# Fitting a minibinder to a DUF4296 protein

The starting design is a helical minibinder of 88 residues that rests its second, fourth and fifth helices against a DUF4296 domain-containing protein from Lewinellaceae.

Target sequence: MRARLATVSMTLLLLGCAEMNPGPPPVDTARFGRVIGDLQLAEALVAEVPVLVRDSMQAVYYDSVLADHGFTRREFDSIMWIIRQEPAWIDSVYTRAGEIVSREMIER

Starting design: SLSAEELEAIKEEVKDVFESNDDQEEILRESYRIFKDNDVPVEDAKEILREVLREVGPEAQELVDFLDLLVELASNPRMRRIIDIQFP

Predicted structure:
């Protein structure tokens, strides 16, 4: 009897986990991953600027990258708020960003 | 490739930016623009920067070091795009 109860409990836990699939994010993951990849590279560049210049460049780099991709800050922040509601969506977008950054660091 | 006369003219232009400006950001932006607009090869840009540091003095060290990094990174197409977004 105890072995059967333990088996049923283990099975029920596995079934519960299998039913938690949020589907793909409601955004173009490739496009959004490219923007995030560019933001990461720009932030890394700004971190290297001389101290006296860093604050002014830190203030503008976010908007500069977004504008290059055709986003206003409001649009991008709204999309980011949506994907932050689901960890799987965050993971999908950031995985794509990491893939793009790694691929783009290939020499000539 | 750029002639010796062209390189000397570019060096004097960069030196003038360092000597006529108090603002580090303006010096950085204008100096990078000069290298970009003249399509200066990386090795020539690094030599020009060494000469500017020698002629302007040690107060230029931090900006020269950063410009040296920028011209090196700009040889990578993705990094060049990121740099050009920040230094239009």
């Amino acid at each position: 009897m105890r072995a059967r109860l333990a088996t049923v409990s283990m099975t029920l836990l596995l079934l519960g986990c299998a039913e938690m699939n949020p589907g793909p994010p409601p955004v173009d993951t490739a496009r959004f991953g490219r923007v995030i990849g560019d933001l990461q590279l720009a932030e890394a560049l700004v971190a290297e600027v001389p101290v006296l210049v860093r604050d002014s460049m830190q203030a503008v780099y976010y908007d500069s990258v977004l504008a290059d991709h055709g986003f206003t800050r409001r649009e991008f922040d709204s999309i980011m708020w949506i994907i932050r509601q689901e960890p799987a969506w965050i993971d999908s977008v950031y995985t794509r960003a990491g893939e793009i950054v790694s691929r783009e660091m290939i020499e000539r | 490739s750029l002639s010796a006369e062209e390189l000397e003219a570019i060096k004097e232009e960069v030196k003038d930016v360092f000597e006529s400006n108090d603002d580090q950001e303006e010096i950085l932006r204008e100096s990078y623009r000069i290298f970009k607009d003249n399509d200066v090869p990386v090795e020539d840009a690094k030599e020009i920067l060494r000469e500017v540091l020698r002629e302007v003095g040690p107060e230029a060290q931090e900006l020269v070091d950063f410009l040296d990094l920028l011209v090196e990174l700009a040889s990578n197409p993705r990094m060049r795009r990121i740099i050009d977004i920040q230094f239009p």

Binder helix 2 meets target L52, V53 and S56, helix 4 covers target E48 through P50, and helix 5 lies across a helical surface that includes target D38, L41 and Y61. All structures here are computer models, and the binding effects are predicted from them rather than measured.

## 1. E62L+F66L

Binder E62 touches target P50, while binder F66 covers target E48, V49 and P50. If I introduce E62L+F66L, does binding go down?

Result: Yes, predicted binding drops. No reliable pose emerges, and neither substitution can be blamed alone.

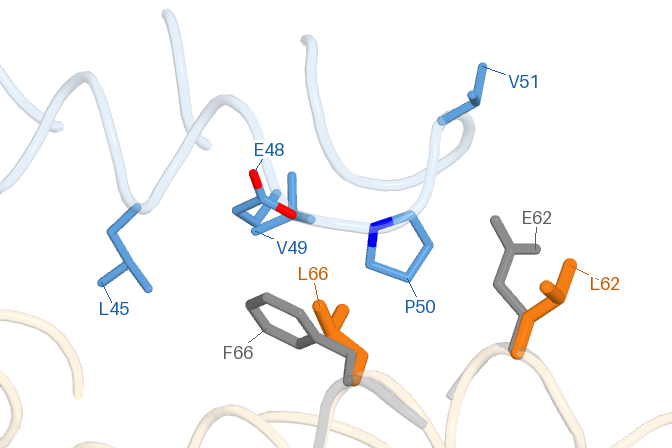
E62L+F66L overlaid on the earlier pose near target E48, V49 and P50, with old side chains gray, new ones orange and target residues blue. Here and below, any dashes link polar atoms that lie close in one sampled model; the discussion ignores those that don't recur across predictions.

## 2. L63V

Binder L63, in helix 4, makes no consistent target contact. What's the verdict on L63V?

Result: Unfavourable, with weaker predicted binding. The pose becomes uncertain, and the contacts don't explain why.

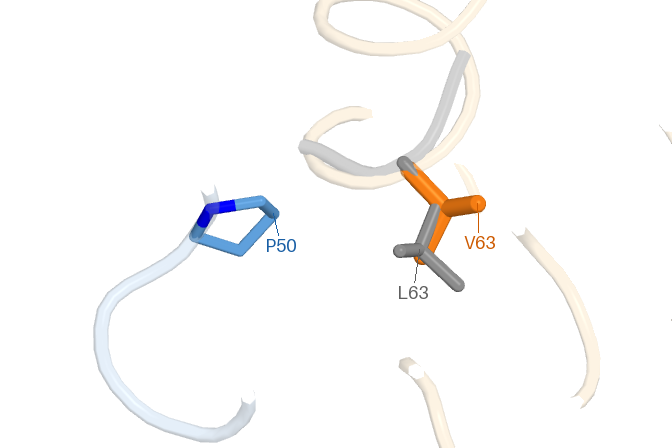
L63V overlaid on the earlier pose near target P50.

## 3. L69F

Binder L69, in helix 4, rests against target E48. Does L69F leave binding better or worse than the best design so far?

Result: Worse, by prediction, with no dependable pose. A rigid ring may fit poorly here.

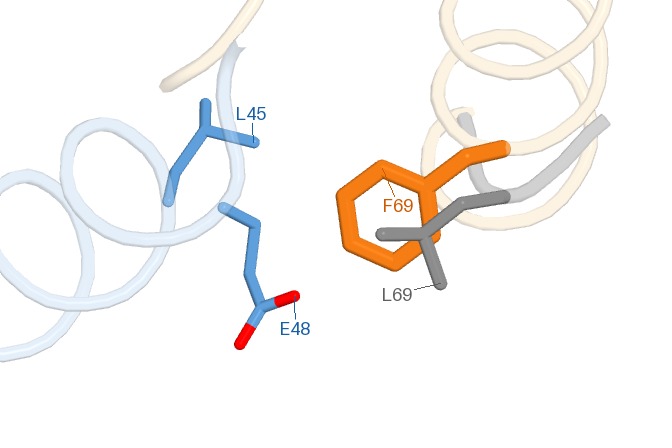
L69F beside target L45 and E48.

## 4. F66I+R78Y

Binder F66 covers target E48 through P50. In helix 5, R78 touches target L41 and forms salt bridges with D38 and E104. Is F66I+R78Y deleterious?

Result: Yes, the pair is predicted to be deleterious. The binder cannot be placed confidently, and either substitution could be responsible.

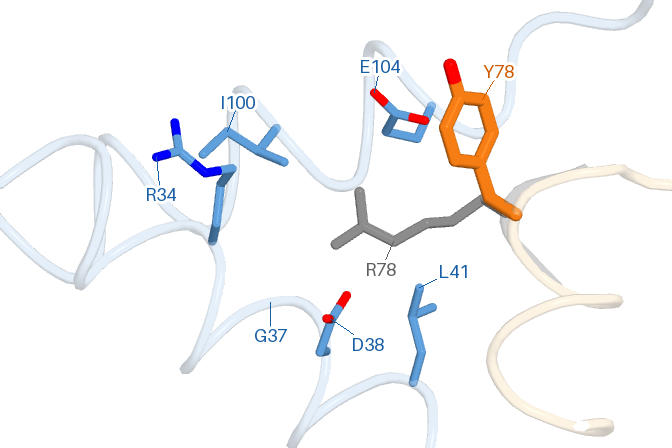
R78Y overlaid on the earlier pose near target D38, L41 and E104.

## 5. E25Y

Binder E25, in helix 2, touches target V53 and hydrogen-bonds to S56. What does E25Y do to affinity?

Result: It raises predicted affinity and is carried forward. Y25 keeps the V53 contact without the hydrogen bond, and binder L70 now meets target L45. An aromatic ring probably suits nonpolar valine better than a charged group does.

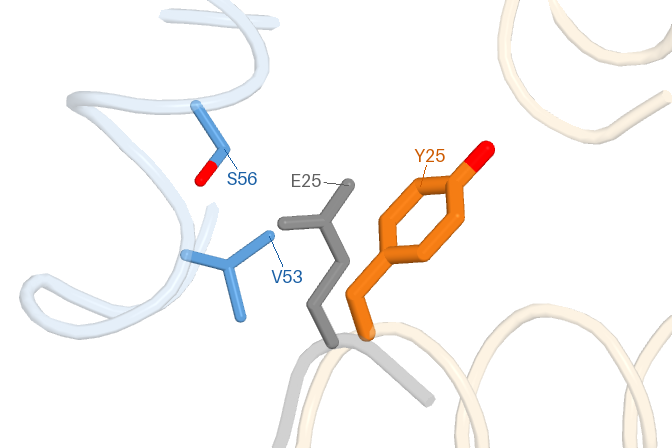
E25Y beside target V53 and S56.

## 6. F87V

Binder F87, in the terminal loop, leans on target M57. Would you expect F87V to help engagement?

Result: No, it is predicted to hinder it. V87 only grazes M57, suggesting that valine lacks the reach. Binder F66 gains target M57 and binder Q86 gains target A42, but binder L28 loses target V53.

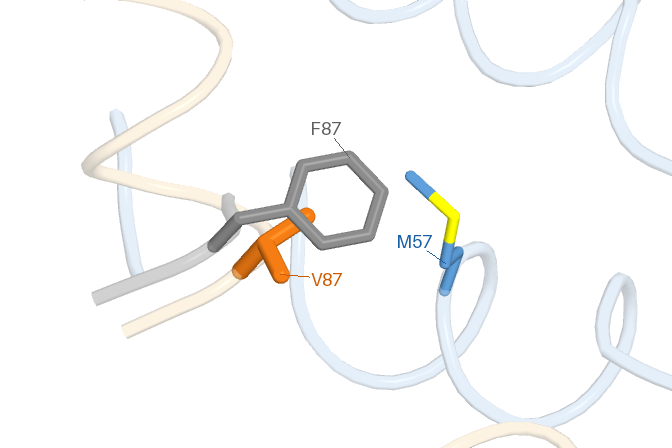
F87V beside target M57.

## 7. M79H

Binder M79, in helix 5, nestles against target L41 and M105. If I introduce M79H, does binding go down?

Result: Yes, predicted binding drops sharply, leaving no reliable pose. Polar, rigid histidine is probably a poor match for these greasy neighbours.

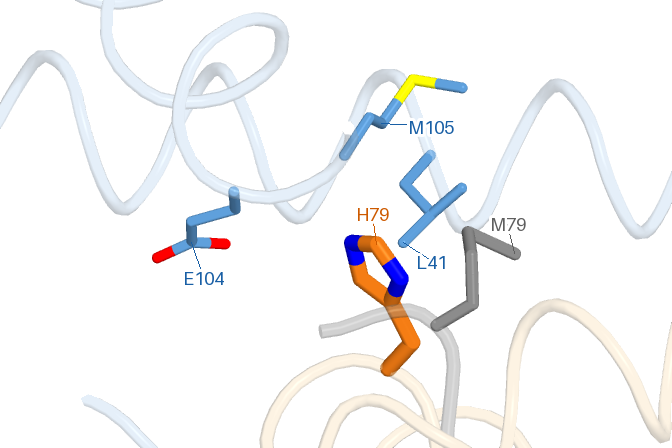
M79H near target L41, E104 and M105.

## 8. R81P

Binder R81 forms a salt bridge with target D68. What's the verdict on R81P?

Result: Very unfavourable, with much weaker predicted binding and an uncertain pose. Proline removes the charge and, lacking a backbone amide hydrogen, probably disrupts helix 5.

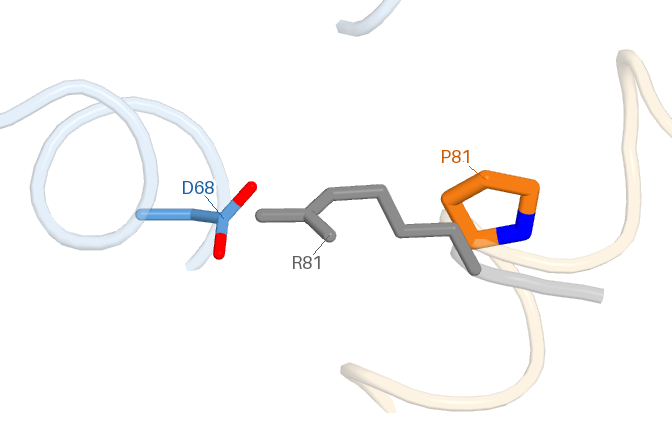
R81P overlaid on the earlier pose near target D68.

## 9. L70K

Binder L70, in helix 4, sits against target L45. Does L70K leave binding better or worse?

Result: Far worse in the model, which finds no convincing placement. Burying a charge against leucine is the likely cost.

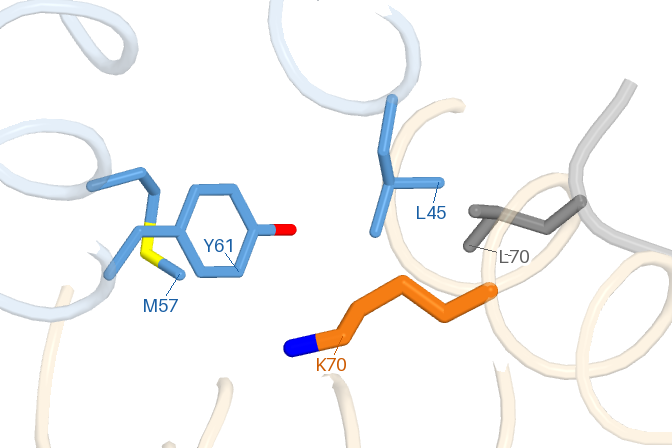
L70K near target L45, M57 and Y61.

## 10. R78Y

Binder R78 still pairs with the charges of target D38 and E104. Is R78Y alone deleterious?

Result: No, it is predicted to be highly advantageous and is kept. Y78 hydrogen-bonds to target D38 and presses against L41, V101, E104 and M105. Binder R81 gains a salt bridge to target D38, though it also nears the positive R34.

Tyrosine seems to suit this mixed surface, offering a hydroxyl to the acid and a ring to the nonpolar residues. That casts suspicion on F66I in step 4, although that design also lacked Y25.

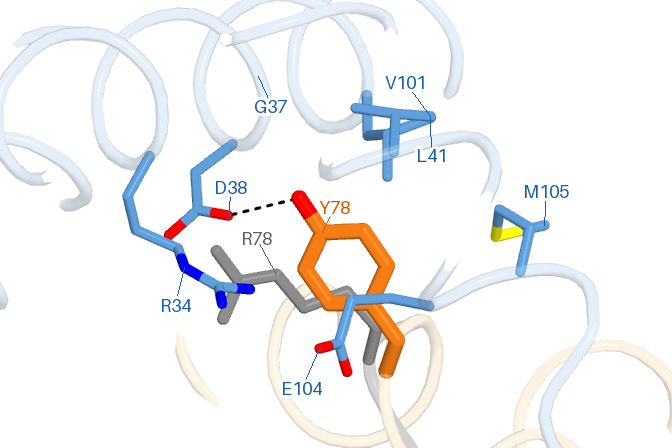
R78Y among target D38, L41, V101, E104 and M105.

## 11. L73V

Binder L73, in helix 4, just brushes target L45. What does L73V do to affinity?

Result: It lowers predicted affinity. V73 has no lasting target contact. Its shorter reach, or valine's weaker preference for helices, may be responsible.

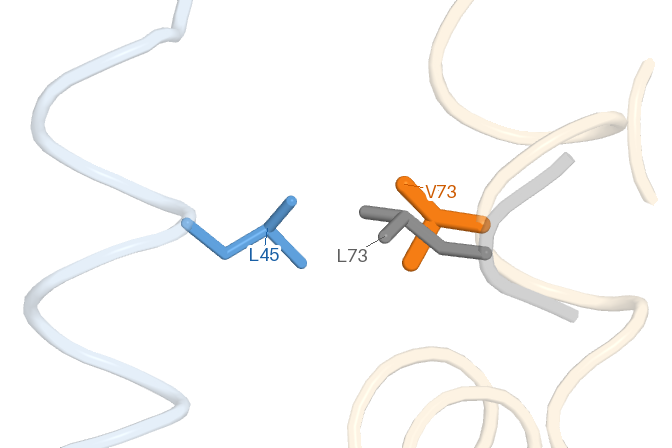
L73V near target L45.

## 12. E13K+Q86L

Binder E13, in helix 1, has no regular target partner, while Q86, in helix 5, touches target A42 and M57. Would you expect E13K+Q86L to help?

Result: Yes, predicted binding improves, and both are carried forward. L86 contacts target A42, L45, V46 and Y61, and binder L28 gains target P50. K13 still has no partner, so leucine filling a hydrophobic patch is a plausible explanation, but neither substitution is tested alone.

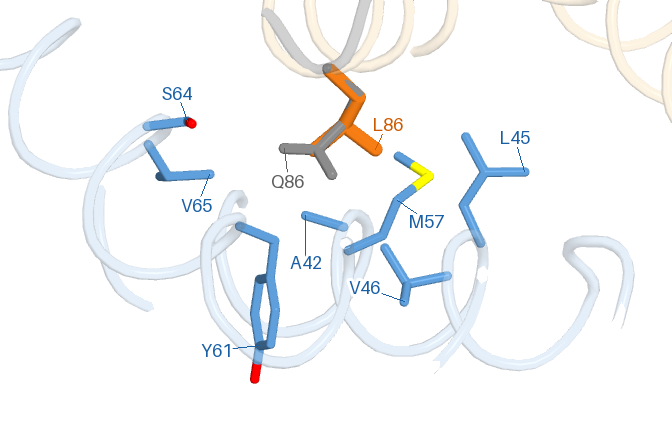
Q86L among target A42, L45, V46 and Y61.

## 13. E62W

Binder E62, in helix 4, rests on target P50. If I introduce E62W, does binding go down?

Result: Yes, computed binding falls steeply. W62 still meets P50 and binder Q24 gains target V53, but binder L28 and L86 lose target P50 and V46, respectively. The large ring may shift how the binder sits.

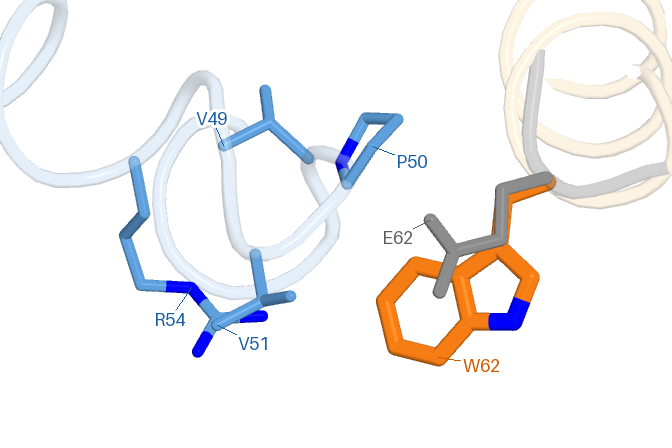
E62W near target V49, P50, V51 and R54.

## 14. L69R

Binder L69 lies against target E48. What's the verdict on L69R?

Result: Neutral. Predicted binding is about unchanged, so L69 stays. R69 forms a salt bridge with E48, but the cost of pulling both charges from water may cancel the benefit.

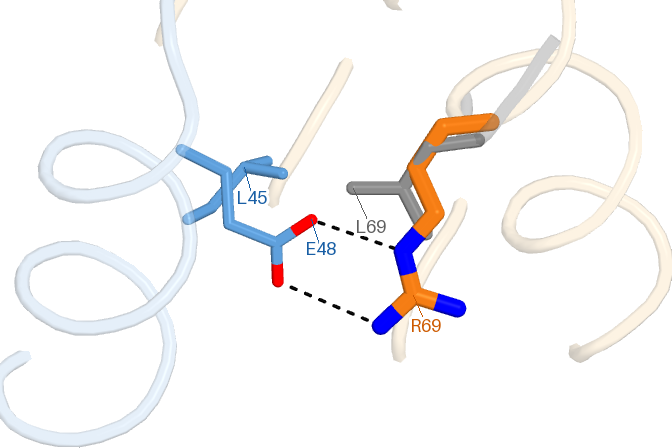
L69R beside target L45 and E48.

## 15. L63V+I82N

Binder L63 now skims target P50, and I82, in helix 5, fits against target D38, L41 and A42. Does L63V+I82N leave binding better or worse?

Result: Far worse, by prediction. V63 still skims P50, while N82 only grazes D38 and L41. Binder F66 and L70 both lose target L45, amid other shifts. Lost hydrophobic packing at position 82 may matter, but L63V was also unfavourable alone.

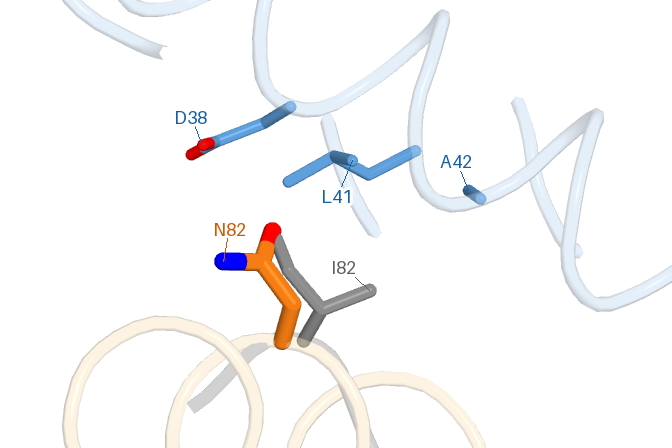
I82N beside target D38, L41 and A42.

## 16. P77S

Binder P77, in helix 5, touches target R108. Is P77S deleterious?

Result: No, it is predicted to be neutral, and P77 stays. S77 hardly reaches R108, suggesting that this contact contributes little.

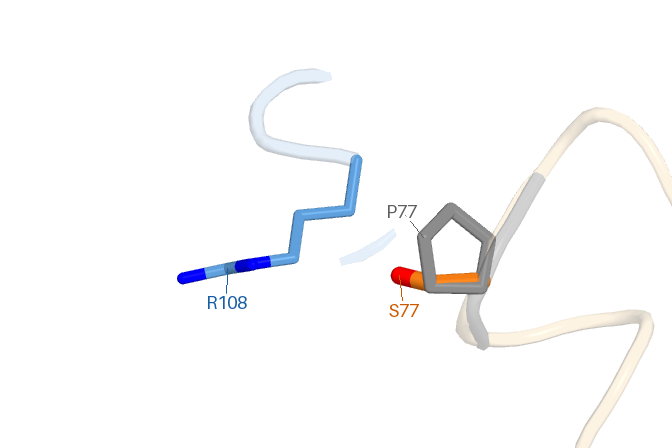
P77S near target R108.

## 17. L73K+Y78E

Binder L73 brushes target L45, while binder Y78 hydrogen-bonds to target D38 and covers L41, V101, E104 and M105. What does L73K+Y78E do to affinity?

Result: It lowers modelled affinity. K73 contacts L45 but approaches the target's positive R108. E78 forms salt bridges with target R34 and R103, yet loses tyrosine's contacts and sits near negative D38. Repulsion and lost packing may outweigh the new bridges, though the substitutions' effects cannot be separated.

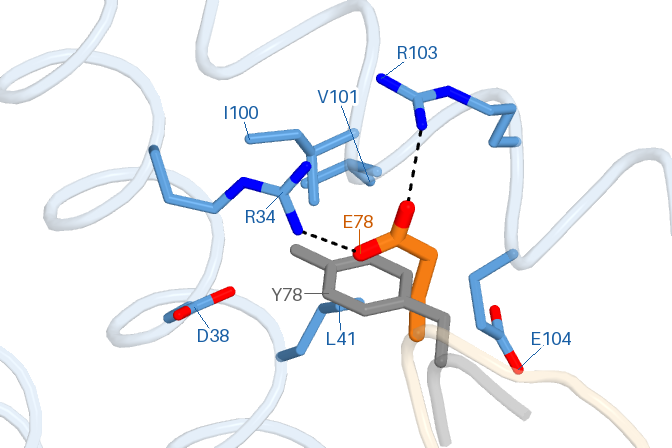
Y78E among target R34, D38, L41 and R103.

## 18. I82K+F87Y

Binder I82 meets target D38, L41 and A42, and binder F87 meets target M57. Would you expect I82K+F87Y to help?

Result: No, it is predicted to hinder engagement severely, with no trustworthy pose. Both substitutions add polarity at largely nonpolar contacts, so either could contribute.

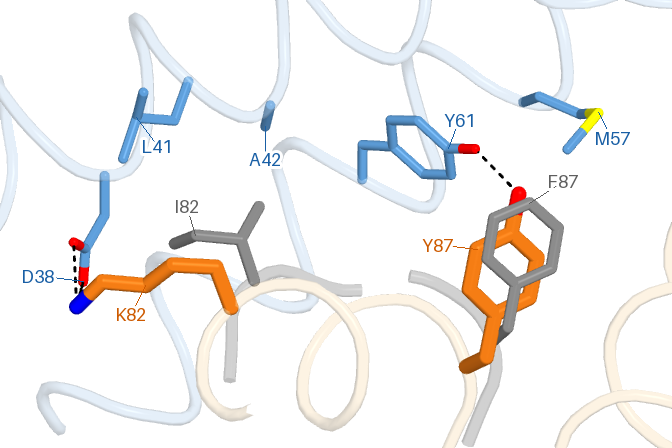
I82K+F87Y near target D38, L41, A42 and M57.

## 19. F66Y

Binder F66 now spans target L45, E48, V49 and P50. If I introduce F66Y, does binding go down?

Result: No, predicted binding holds about steady, and F66 stays. Y66 hydrogen-bonds to the backbone of L45 and keeps its other partners. Contacts gained and lost elsewhere may roughly balance.

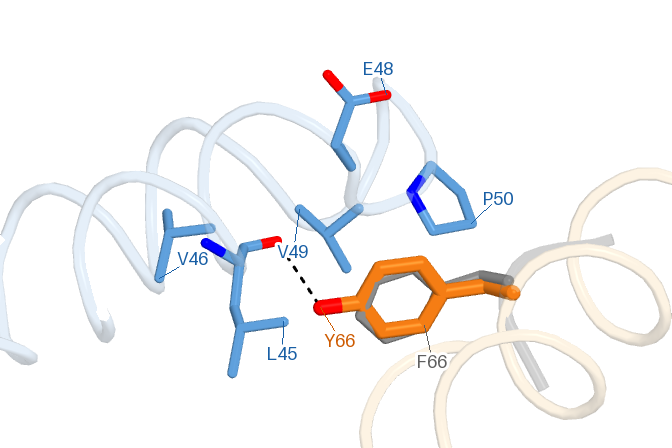
F66Y beside target L45, E48, V49 and P50.

## What this target wants

The best design carries E13K+E25Y+R78Y+Q86L and is predicted to bind far better than the start, with a confidently modelled interface.

Final design: SLSAEELEAIKEKVKDVFESNDDQYEILRESYRIFKDNDVPVEDAKEILREVLREVGPEAQELVDFLDLLVELASNPYMRRIIDILFP

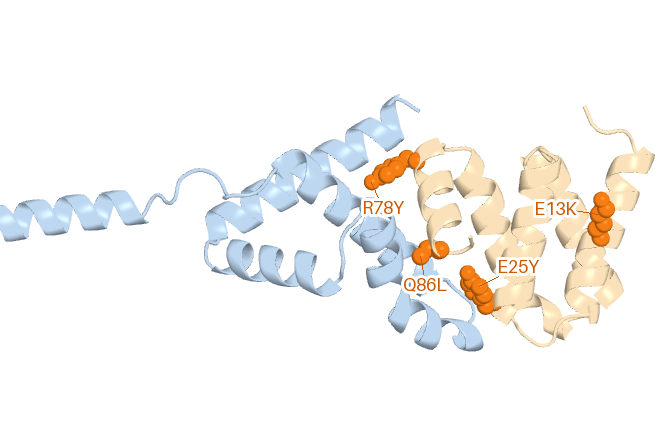
The final complex, with the target pale blue, the binder pale orange and side chains that differ from the start as orange spheres.

The predictions favour tyrosine at binder position 78, combining a hydrogen bond to target D38 with broad packing, and at position 25, against target V53 and M57. They also favour a hydrophobic binder face: M79 and I82 around target L41, L70 and L86 around target L45, F87 on target M57, and phenylalanine or tyrosine at position 66 over target E48 through P50. The case for I82, L86 and needing a ring at 66 rests on paired substitutions.

The models argue against charged or strongly polar side chains on that face, proline in the middle of helix 5, bulky rings at binder positions 62 and 69, and trimming positions 63, 73 or 87 to valine. An extra salt bridge or hydrogen bond is not enough by itself: the predicted gains all accompany closer coverage of the target's nonpolar surface.